# Designing a minibinder for a PBP domain-containing protein

The target is a PBP domain-containing protein from a Gammaproteobacteria bacterium.

Target sequence: MKTAFNVEMLCKARSFGLLSVILMGLFWQSNVMADVSVIVHSSVAIGSIDAGTLKSIYLGKLRSWPDGAALTVIDQKAGSKIRKKFINEIIGKKEKKFDAYWSRKAFSGKGTPPKNLGNDADVKAWVSRHKGSIGYIDSSMADSSVKVLLIIK

Starting binder: MSDFKEYLKDKDATLEEKVEYFKKEPKFSDDKKNKRLERFLEIVKERGNPPEKYLYYAYEYLKEQ

This is the structural model for those sequences.
Amino acid sequence: MKTAFNVEMLCKARSFGLLSVILMGLFWQSNVMADVSVIVHSSVAIGSIDAGTLKSIYLGKLRSWPDGAALTVIDQKAGSKIRKKFINEIIGKKEKKFDAYWSRKAFSGKGTPPKNLGNDADVKAWVSRHKGSIGYIDSSMADSSVKVLLIIK
Amino acid sequence: MSDFKEYLKDKDATLEEKVEYFKKEPKFSDDKKNKRLERFLEIVKERGNPPEKYLYYAYEYLKEQ
């Protein structure tokens, strides 16, 4: 009864199956974690920063540039993949431990948490305009508006 | 509420309700605690940090003292 309909269904099913395989392949490639660029204003004299110094900055243990100017430390939205990667690679802790550290430090009056600006675009825009700031962004977002001190692979 | 820690995680409770519950913690002197808590939350909000999460961790810290 539906012989012609069955042939049309089989053709549509083959085309749909091929499209599904292509889409699955595209999603698989997107699982690669992006590199993270640590950025500062383009006028900053130093050309690089080591991970230990960067950890001290983000834990509030180092609060000034070498010339004595205050550091403004810039952070990303809680729960984001880029923030989790940065904290894991540089601080060596899970995001929860980092947030607990800063909550305790702020509550006890012993420091002010990094400034959370939410995403790559806002962090880049802030750092490009504010000479005393340091932040991190997806390396694909880095351009000549900022200076890259470190790339976290 | 039988467990303040669980109340701080309650998504139906407002930040203001959680702050009032925090103020009742007996390990913290009333006058200094209120000023310290208000300044803490002001800093947390100004820095763009989630105030309920930070309040939870501040409470855990207070209990460890």

Every structure and binding outcome here is computed, not measured.

## Trial 1

Do F28L, K33S, L41V and R47Y make this a better binder?

Prediction: Yes, they do. The binder's Arg47 lies against target Thr112 and Lys115, with hydrogen bonds to the backbone of Pro113 and Asn116. Tyr47 gives up those bonds and rests on Thr112, Pro113 and Lys115. A ring may suit proline, and it removes a positive charge beside the lysine, though no change is tested alone. Binder Leu28 still meets target Phe107, while positions 33 and 41 make no lasting contact. All four changes carry forward into the reference, the best design so far.

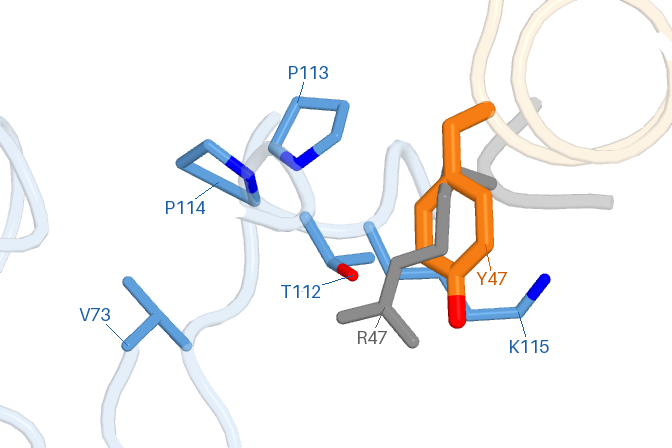
R47Y beside target Thr112, Pro113 and Lys115, with the old side chain gray, the new one orange and the target's residues blue. These views use one predicted model apiece and draw its polar contacts as dashes; only those that persist from model to model count as bonds in the text.

## Trial 2

Would L37R, I43V, Y57W and Y61T hurt how this binder sticks?

Prediction: Yes, badly, and no reliable bound structure emerges. In the reference, binder Tyr57 covers target Lys96, Asp99, Ala100 and Ser103, Tyr61 covers Arg104 and Phe107, and Ile43 meets Ala106 and Pro113. Tryptophan may crowd this surface, while threonine and valine may leave gaps. The reference stays.

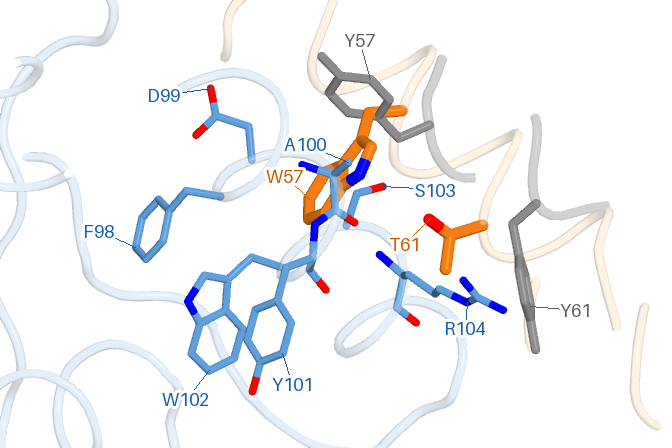
Y57W and Y61T overlaid on the reference pose, near target Asp99, Ala100, Ser103 and Arg104.

## Trial 3

Would F40Y, Y47N, K53N and Y57G be a step backward?

Prediction: Yes, modelled binding worsens. New hydrogen bonds join binder Tyr40 to target Ser103, Asn47 to the backbone of Pro113 and Pro114, and Asn53 to Asp99. But Gly57 only grazes the helix that tyrosine covered, and position 47 loses its ring. The polar gains apparently cannot repay the lost packing, and the changes are dropped.

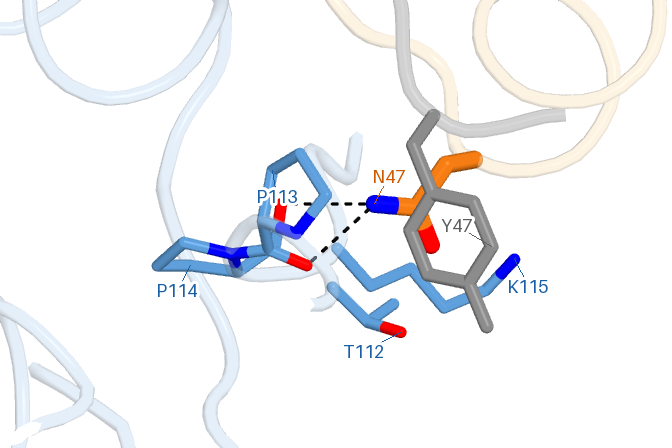
Y47N beside target Thr112, Pro113, Pro114 and Lys115.

## Trial 4

Is the variant with Y7F, L8V and N34I worth pursuing?

Prediction: Not for binding, which stays about the same. None of these binder positions holds a steady contact with the target before or after, which probably explains the indifference. The reference is kept.

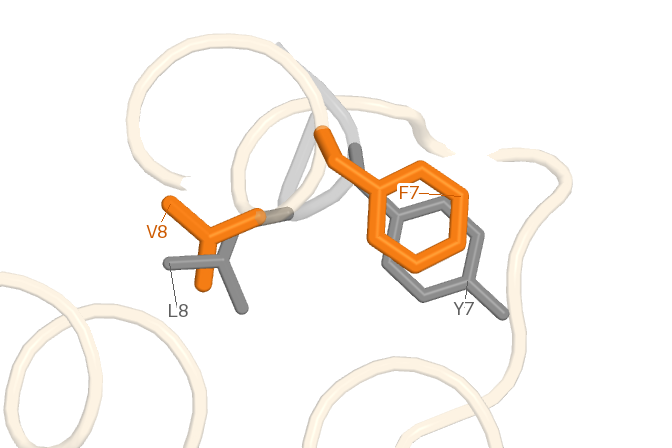
Y7F and L8V, with no target residue close enough to draw.

## Trial 5

L28F, Y47V and Y61L: good idea or bad idea?

Prediction: Bad idea; expected affinity drops sharply. Binder Val47 keeps target Pro113 and gains a backbone bond to Asn116, but seems too short for Thr112 and Lys115. Leu61 still meets target Arg104 and Phe107, while binder positions 22 and 28 lose Phe107. None of this is kept.

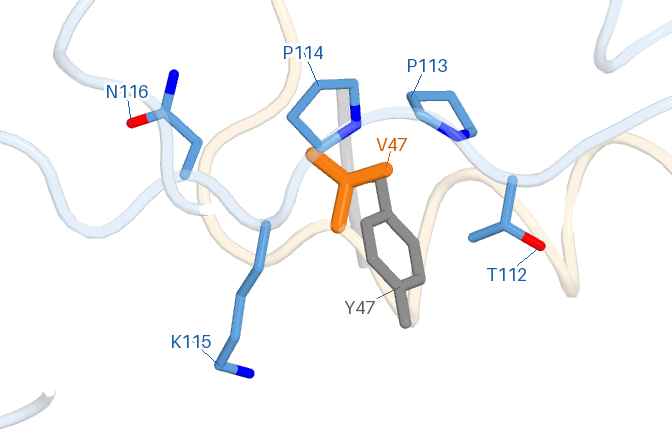
Y47V next to the target loop from Thr112 to Asn116.

## Trial 6

Do F22M, K53E and Y61M improve the binder?

Prediction: No, it is far worse, with no dependable placement on the target. Flexible methionines replace binder rings that lean on target Phe107. Glu53 also puts a negative charge where lysine lay against target Asp99, so repulsion may contribute. The reference stands.

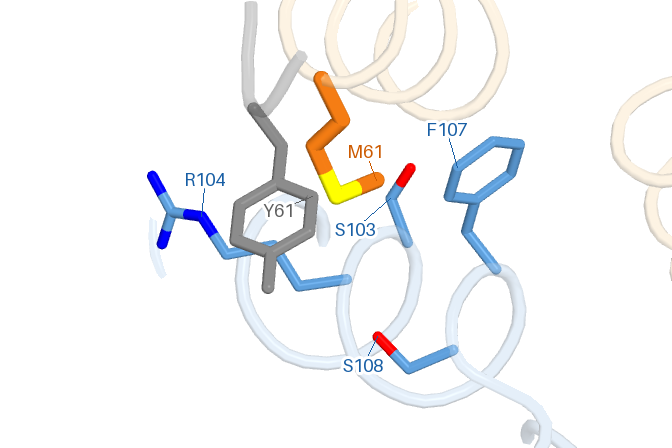
Y61M near target Arg104, Phe107 and Ser108.

## Trial 7

Would R39L, F40W, I43F and N49Y weaken the binder's grip?

Prediction: Yes, severely, and the complex cannot be modelled with confidence. In the reference, binder Asn49 hydrogen-bonds to target Asn116 and the backbone of Gln76 and Ala78, and Arg39 bonds to Thr112. Leucine has no side-chain donor, and larger rings at 40, 43 and 49 may not fit. The variant is set aside.

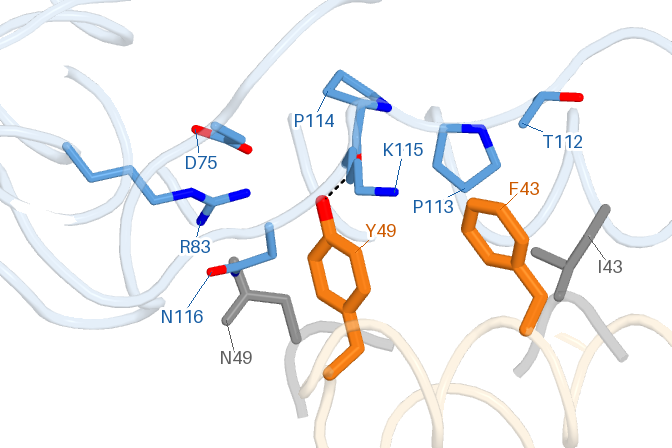
N49Y and I43F near target Asp75, Arg83 and the Thr112 to Asn116 loop.

## Trial 8

Would D30P, N49I, Y57G and Y61A set the design back?

Prediction: Yes, a long way. Binder Ile49 touches target Pro113 but forfeits asparagine's hydrogen bonds. Gly57 and Ala61 scarcely reach the target helix, and position 30 makes no stable contact either way. Losing polar anchoring and aromatic cover together is the likely cost, so the reference remains.

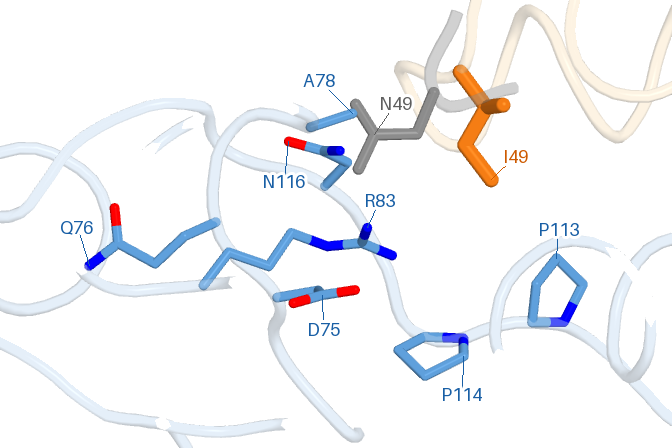
N49I among target Gln76, Ala78, Pro113 and Asn116.

## Trial 9

Is the L37G, Y54Q and A58Q variant worth following up?

Prediction: No, it should bind far worse, and its position is unresolved. In the reference, binder Tyr54 rests on target Trp102, Ser103 and Pro113, while Ala58 sits close against Ser103 and Phe107. Glutamine may be too polar for the first site and too long for the second, and Gly37 could loosen its helix. The reference stays.

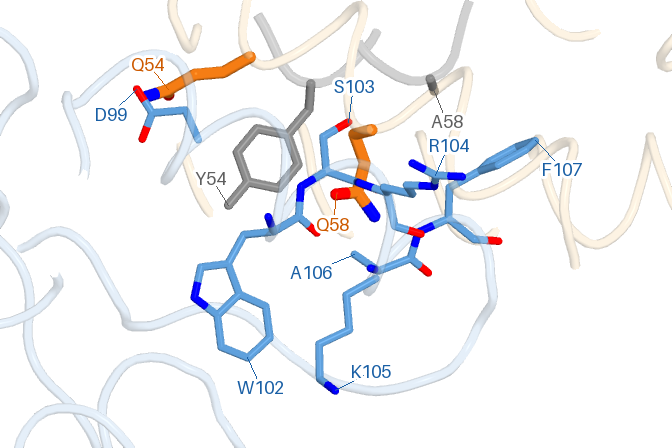
Y54Q and A58Q overlaid on the reference pose, near target Trp102, Ser103 and Phe107.

## Trial 10

Are E38L, N49L, Y57G and Y61S a good idea for binding?

Prediction: No, computed affinity falls steeply. Like isoleucine before it, binder Leu49 swaps its hydrogen bonds for a touch on target Pro113. Gly57 hardly reaches the target, Ser61 keeps Arg104 but loses Phe107, and position 38 stays out of contact. The same losses as in trial 8 seem to be at work, and nothing carries forward.

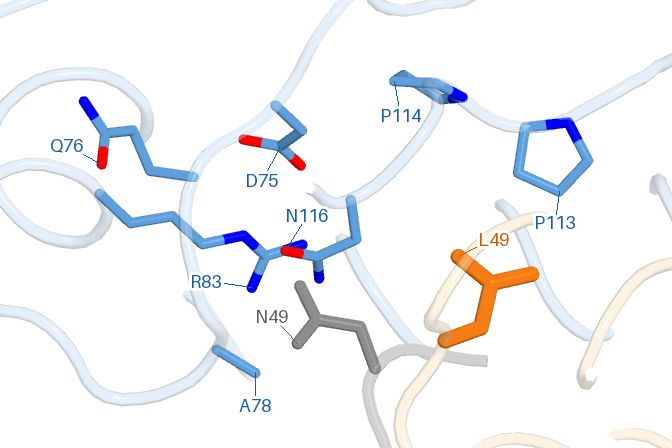
N49L among target Gln76, Ala78, Pro113 and Asn116.

## Trial 11

Do D12N, V19A and N34I make for a better binder?

Prediction: Yes, they do. None of these binder positions engages the target steadily, and binder Arg39 even loses its bond to target Thr112, so the contacts do not explain the gain. N34I also appears in trial 4 with different partners and no net effect. All three changes join the reference.

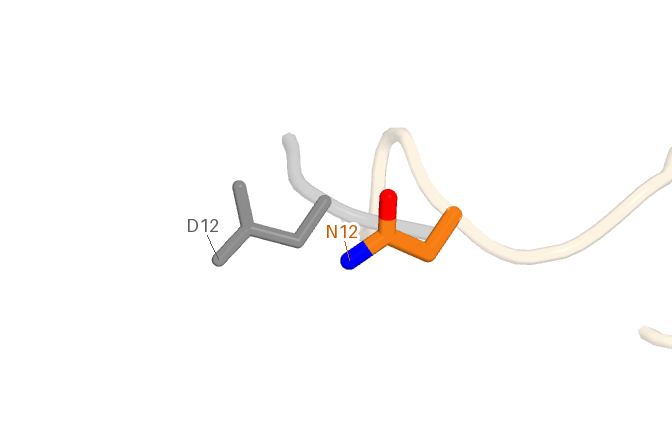
D12N, with no target residue near enough to be shown.

## Trial 12

Would L28F, Y47V, Y54S and Y61S harm binding?

Prediction: Yes, heavily. Binder Val47 again loses target Thr112 and Lys115, and the salt bridge from binder Glu46 to Lys115 disappears. Ser54 keeps a backbone bond to target Ser103 but leaves Trp102 and Pro113, while Ser61 and Phe28 miss Phe107. Small side chains probably cannot replace the tyrosines' broad faces. The reference holds.

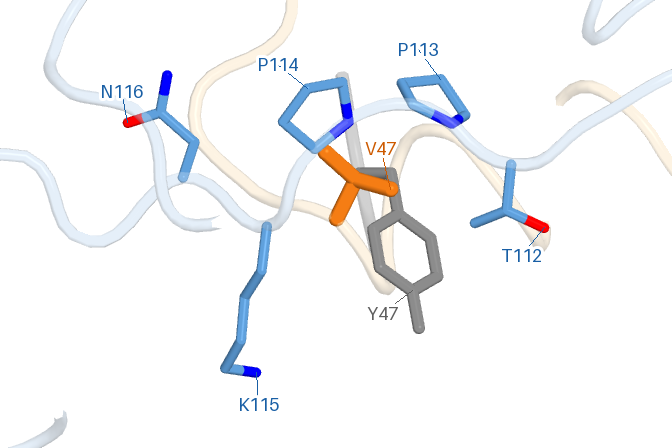
Y47V alongside target Thr112, Pro113 and Lys115.

## Trial 13

Would Y47N, N49L and Y57I be a step backward?

Prediction: Yes, a large one. Binder Asn47 makes only a backbone bond to target Asn116, Leu49 loses the bonds to Gln76, Ala78 and Asn116, and Ile57 keeps Ala100 and Ser103 but not Asp99. The chemistry looks reversed, with an amide where a ring packed and a hydrocarbon where an amide bonded. These changes are discarded.

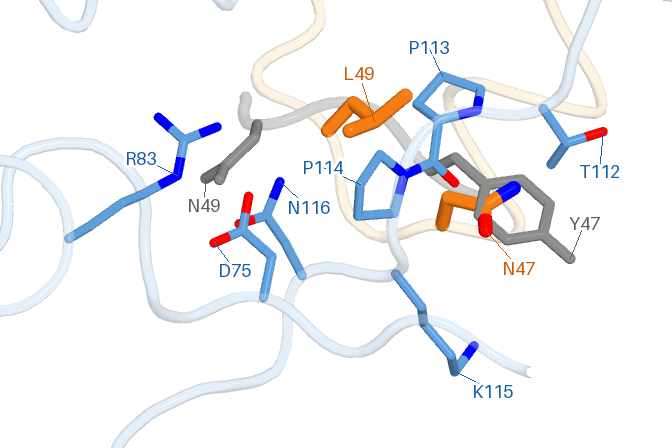
N49L and Y47N near target Thr112, Pro113, Lys115 and Asn116.

## Trial 14

Is the variant with R36F, Y47L, G48Q and Y54I worth taking further?

Prediction: No, it fares far worse and yields no trustworthy complex. The binder loses the rings that flank target Pro113, along with the arginine lying on Phe107. Binder Gly48, which just brushes target Asn116, may also supply a loop shape that glutamine resists. The reference is unchanged.

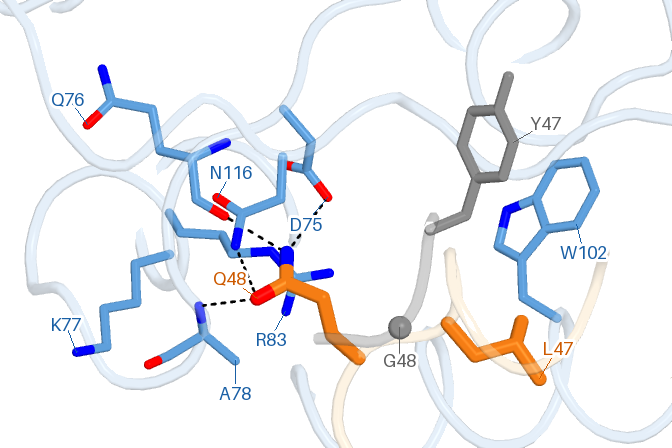
G48Q and Y47L near target Gln76, Ala78, Trp102 and Asn116.

## Trial 15

L37F, E46G, Y54H and Y57R: good or bad for binding?

Prediction: Bad; expected binding drops greatly, and the binding mode is uncertain. Binder Gly46 cannot form glutamate's salt bridge to target Lys115. His54 and Arg57 probably cover the target helix less well than tyrosines, even with target Asp99 nearby to attract the arginine. The reference stays.

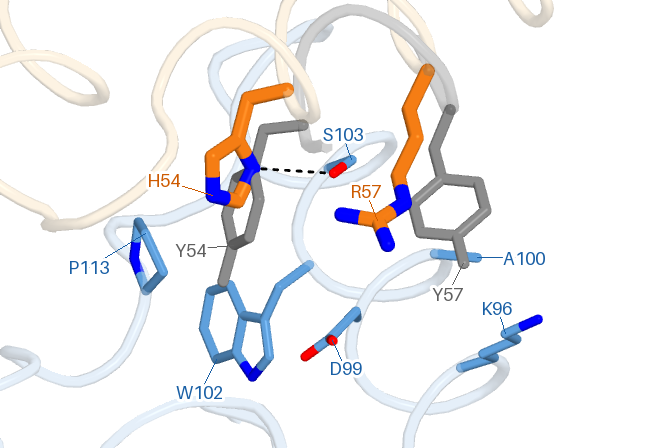
Y57R and Y54H near target Asp99, Ala100, Trp102 and Ser103.

## Trial 16

Do R36V, Y47F and Y61F give a better binder?

Prediction: No, a much worse one, with no convincing pose. Binder positions 47 and 61 keep their rings and lose only hydroxyls, for which the reference shows no hydrogen bond to the target. Val36 may miss target Phe107 and is a poor helix former, but the cause is unresolved. All three are dropped.

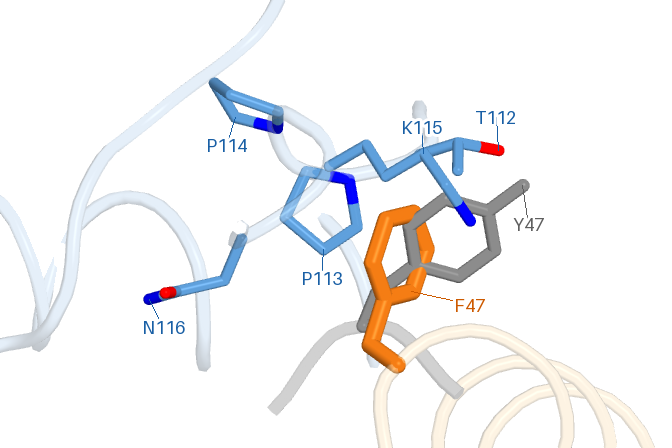
Y47F beside target Thr112, Pro113 and Lys115.

## Trial 17

Would G48Y, Y57R and Y61F hurt the binder's hold?

Prediction: Yes, greatly, leaving no credible bound arrangement. Binder Tyr48 adds bulk to the loop beside target Asn116, and Arg57 removes the ring over Asp99, Ala100 and Ser103. Either might disrupt the fit, and Phe61 cannot be judged separately. The reference is retained.

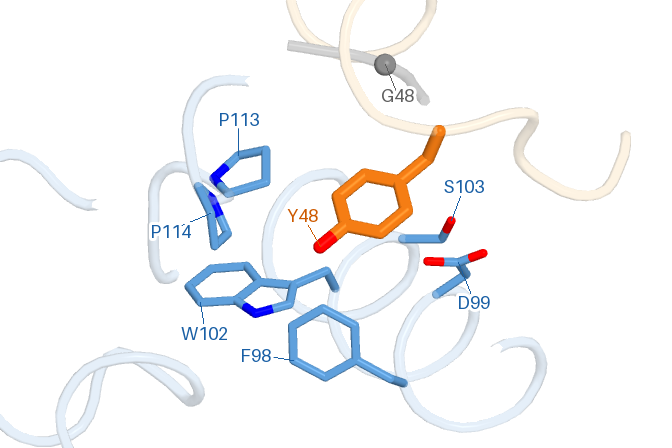
G48Y near target Trp102, Pro113 and Pro114.

## Trial 18

Would F22Y, E46I, N49S and Y54V move the design backward?

Prediction: Yes, far backward, and no firm pose is found. Binder Ile46 cannot pair with target Lys115, Ser49 is probably too short for asparagine's bonds, and Val54 offers little surface to Trp102. Tyr22 adds a hydroxyl to a ring that lay on target Phe107. None is adopted.

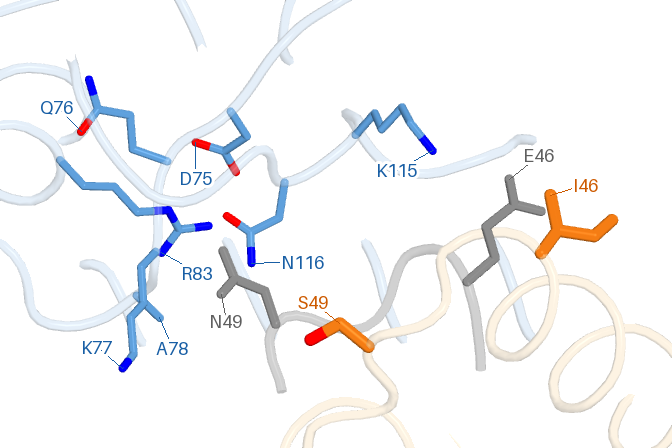
N49S and E46I overlaid on the reference pose, near target Gln76, Ala78, Lys115 and Asn116.

## Trial 19

Is the R36I, F40Y and Y61Q variant worth pursuing?

Prediction: No, it is expected to bind far worse, and its docking is unclear. All three binder positions contact target Phe107 in the reference, so reshaping them together may spoil its hydrophobic surroundings. The reference stays.

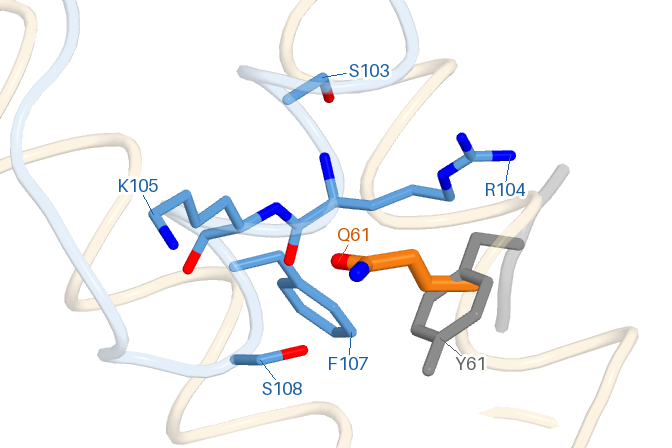
Y61Q overlaid on the reference pose, near target Arg104, Phe107 and Ser108.

## What this target wants

The best design comes from trial 11 and carries D12N, V19A, F28L, K33S, N34I, L41V and R47Y. It has a confidently modelled interface and is predicted to bind better than the start.

Final binder: MSDFKEYLKDKNATLEEKAEYFKKEPKLSDDKSIKRLERFVEIVKEYGNPPEKYLYYAYEYLKEQ

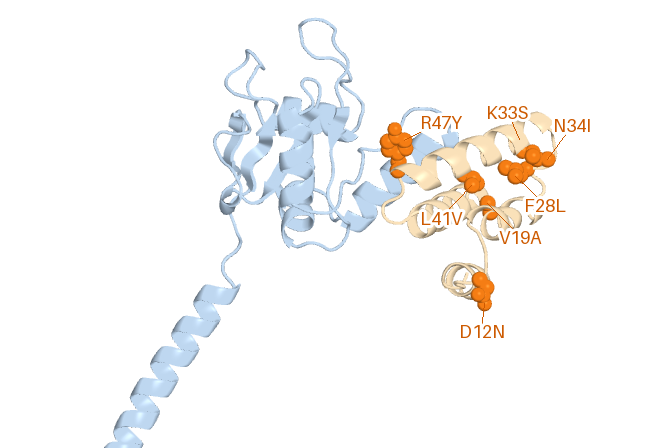
The final complex, with the target pale blue, the binder pale orange and side chains that differ from the start as orange spheres.

The predictions favor enclosing target Phe107 with binder Phe22, Phe40, Tyr61, Leu62, the long side chain of Arg36 and a small Ala58. They favor tyrosines at binder positions 54 and 57 along the target helix from Asp99 to Ser103, and at 47 against Thr112, Pro113 and Lys115. Polar residues belong where they have partners: binder Asn49 with target Gln76, Ala78 and Asn116, Glu46 with Lys115, and Lys53 with Asp99.

The predictions disfavor shrinking the interface tyrosines, making position 49 hydrophobic, adding bulk at Gly48, or removing the paired charges. Because every trial combines changes, these are patterns across variants, and no single substitution's effect is established.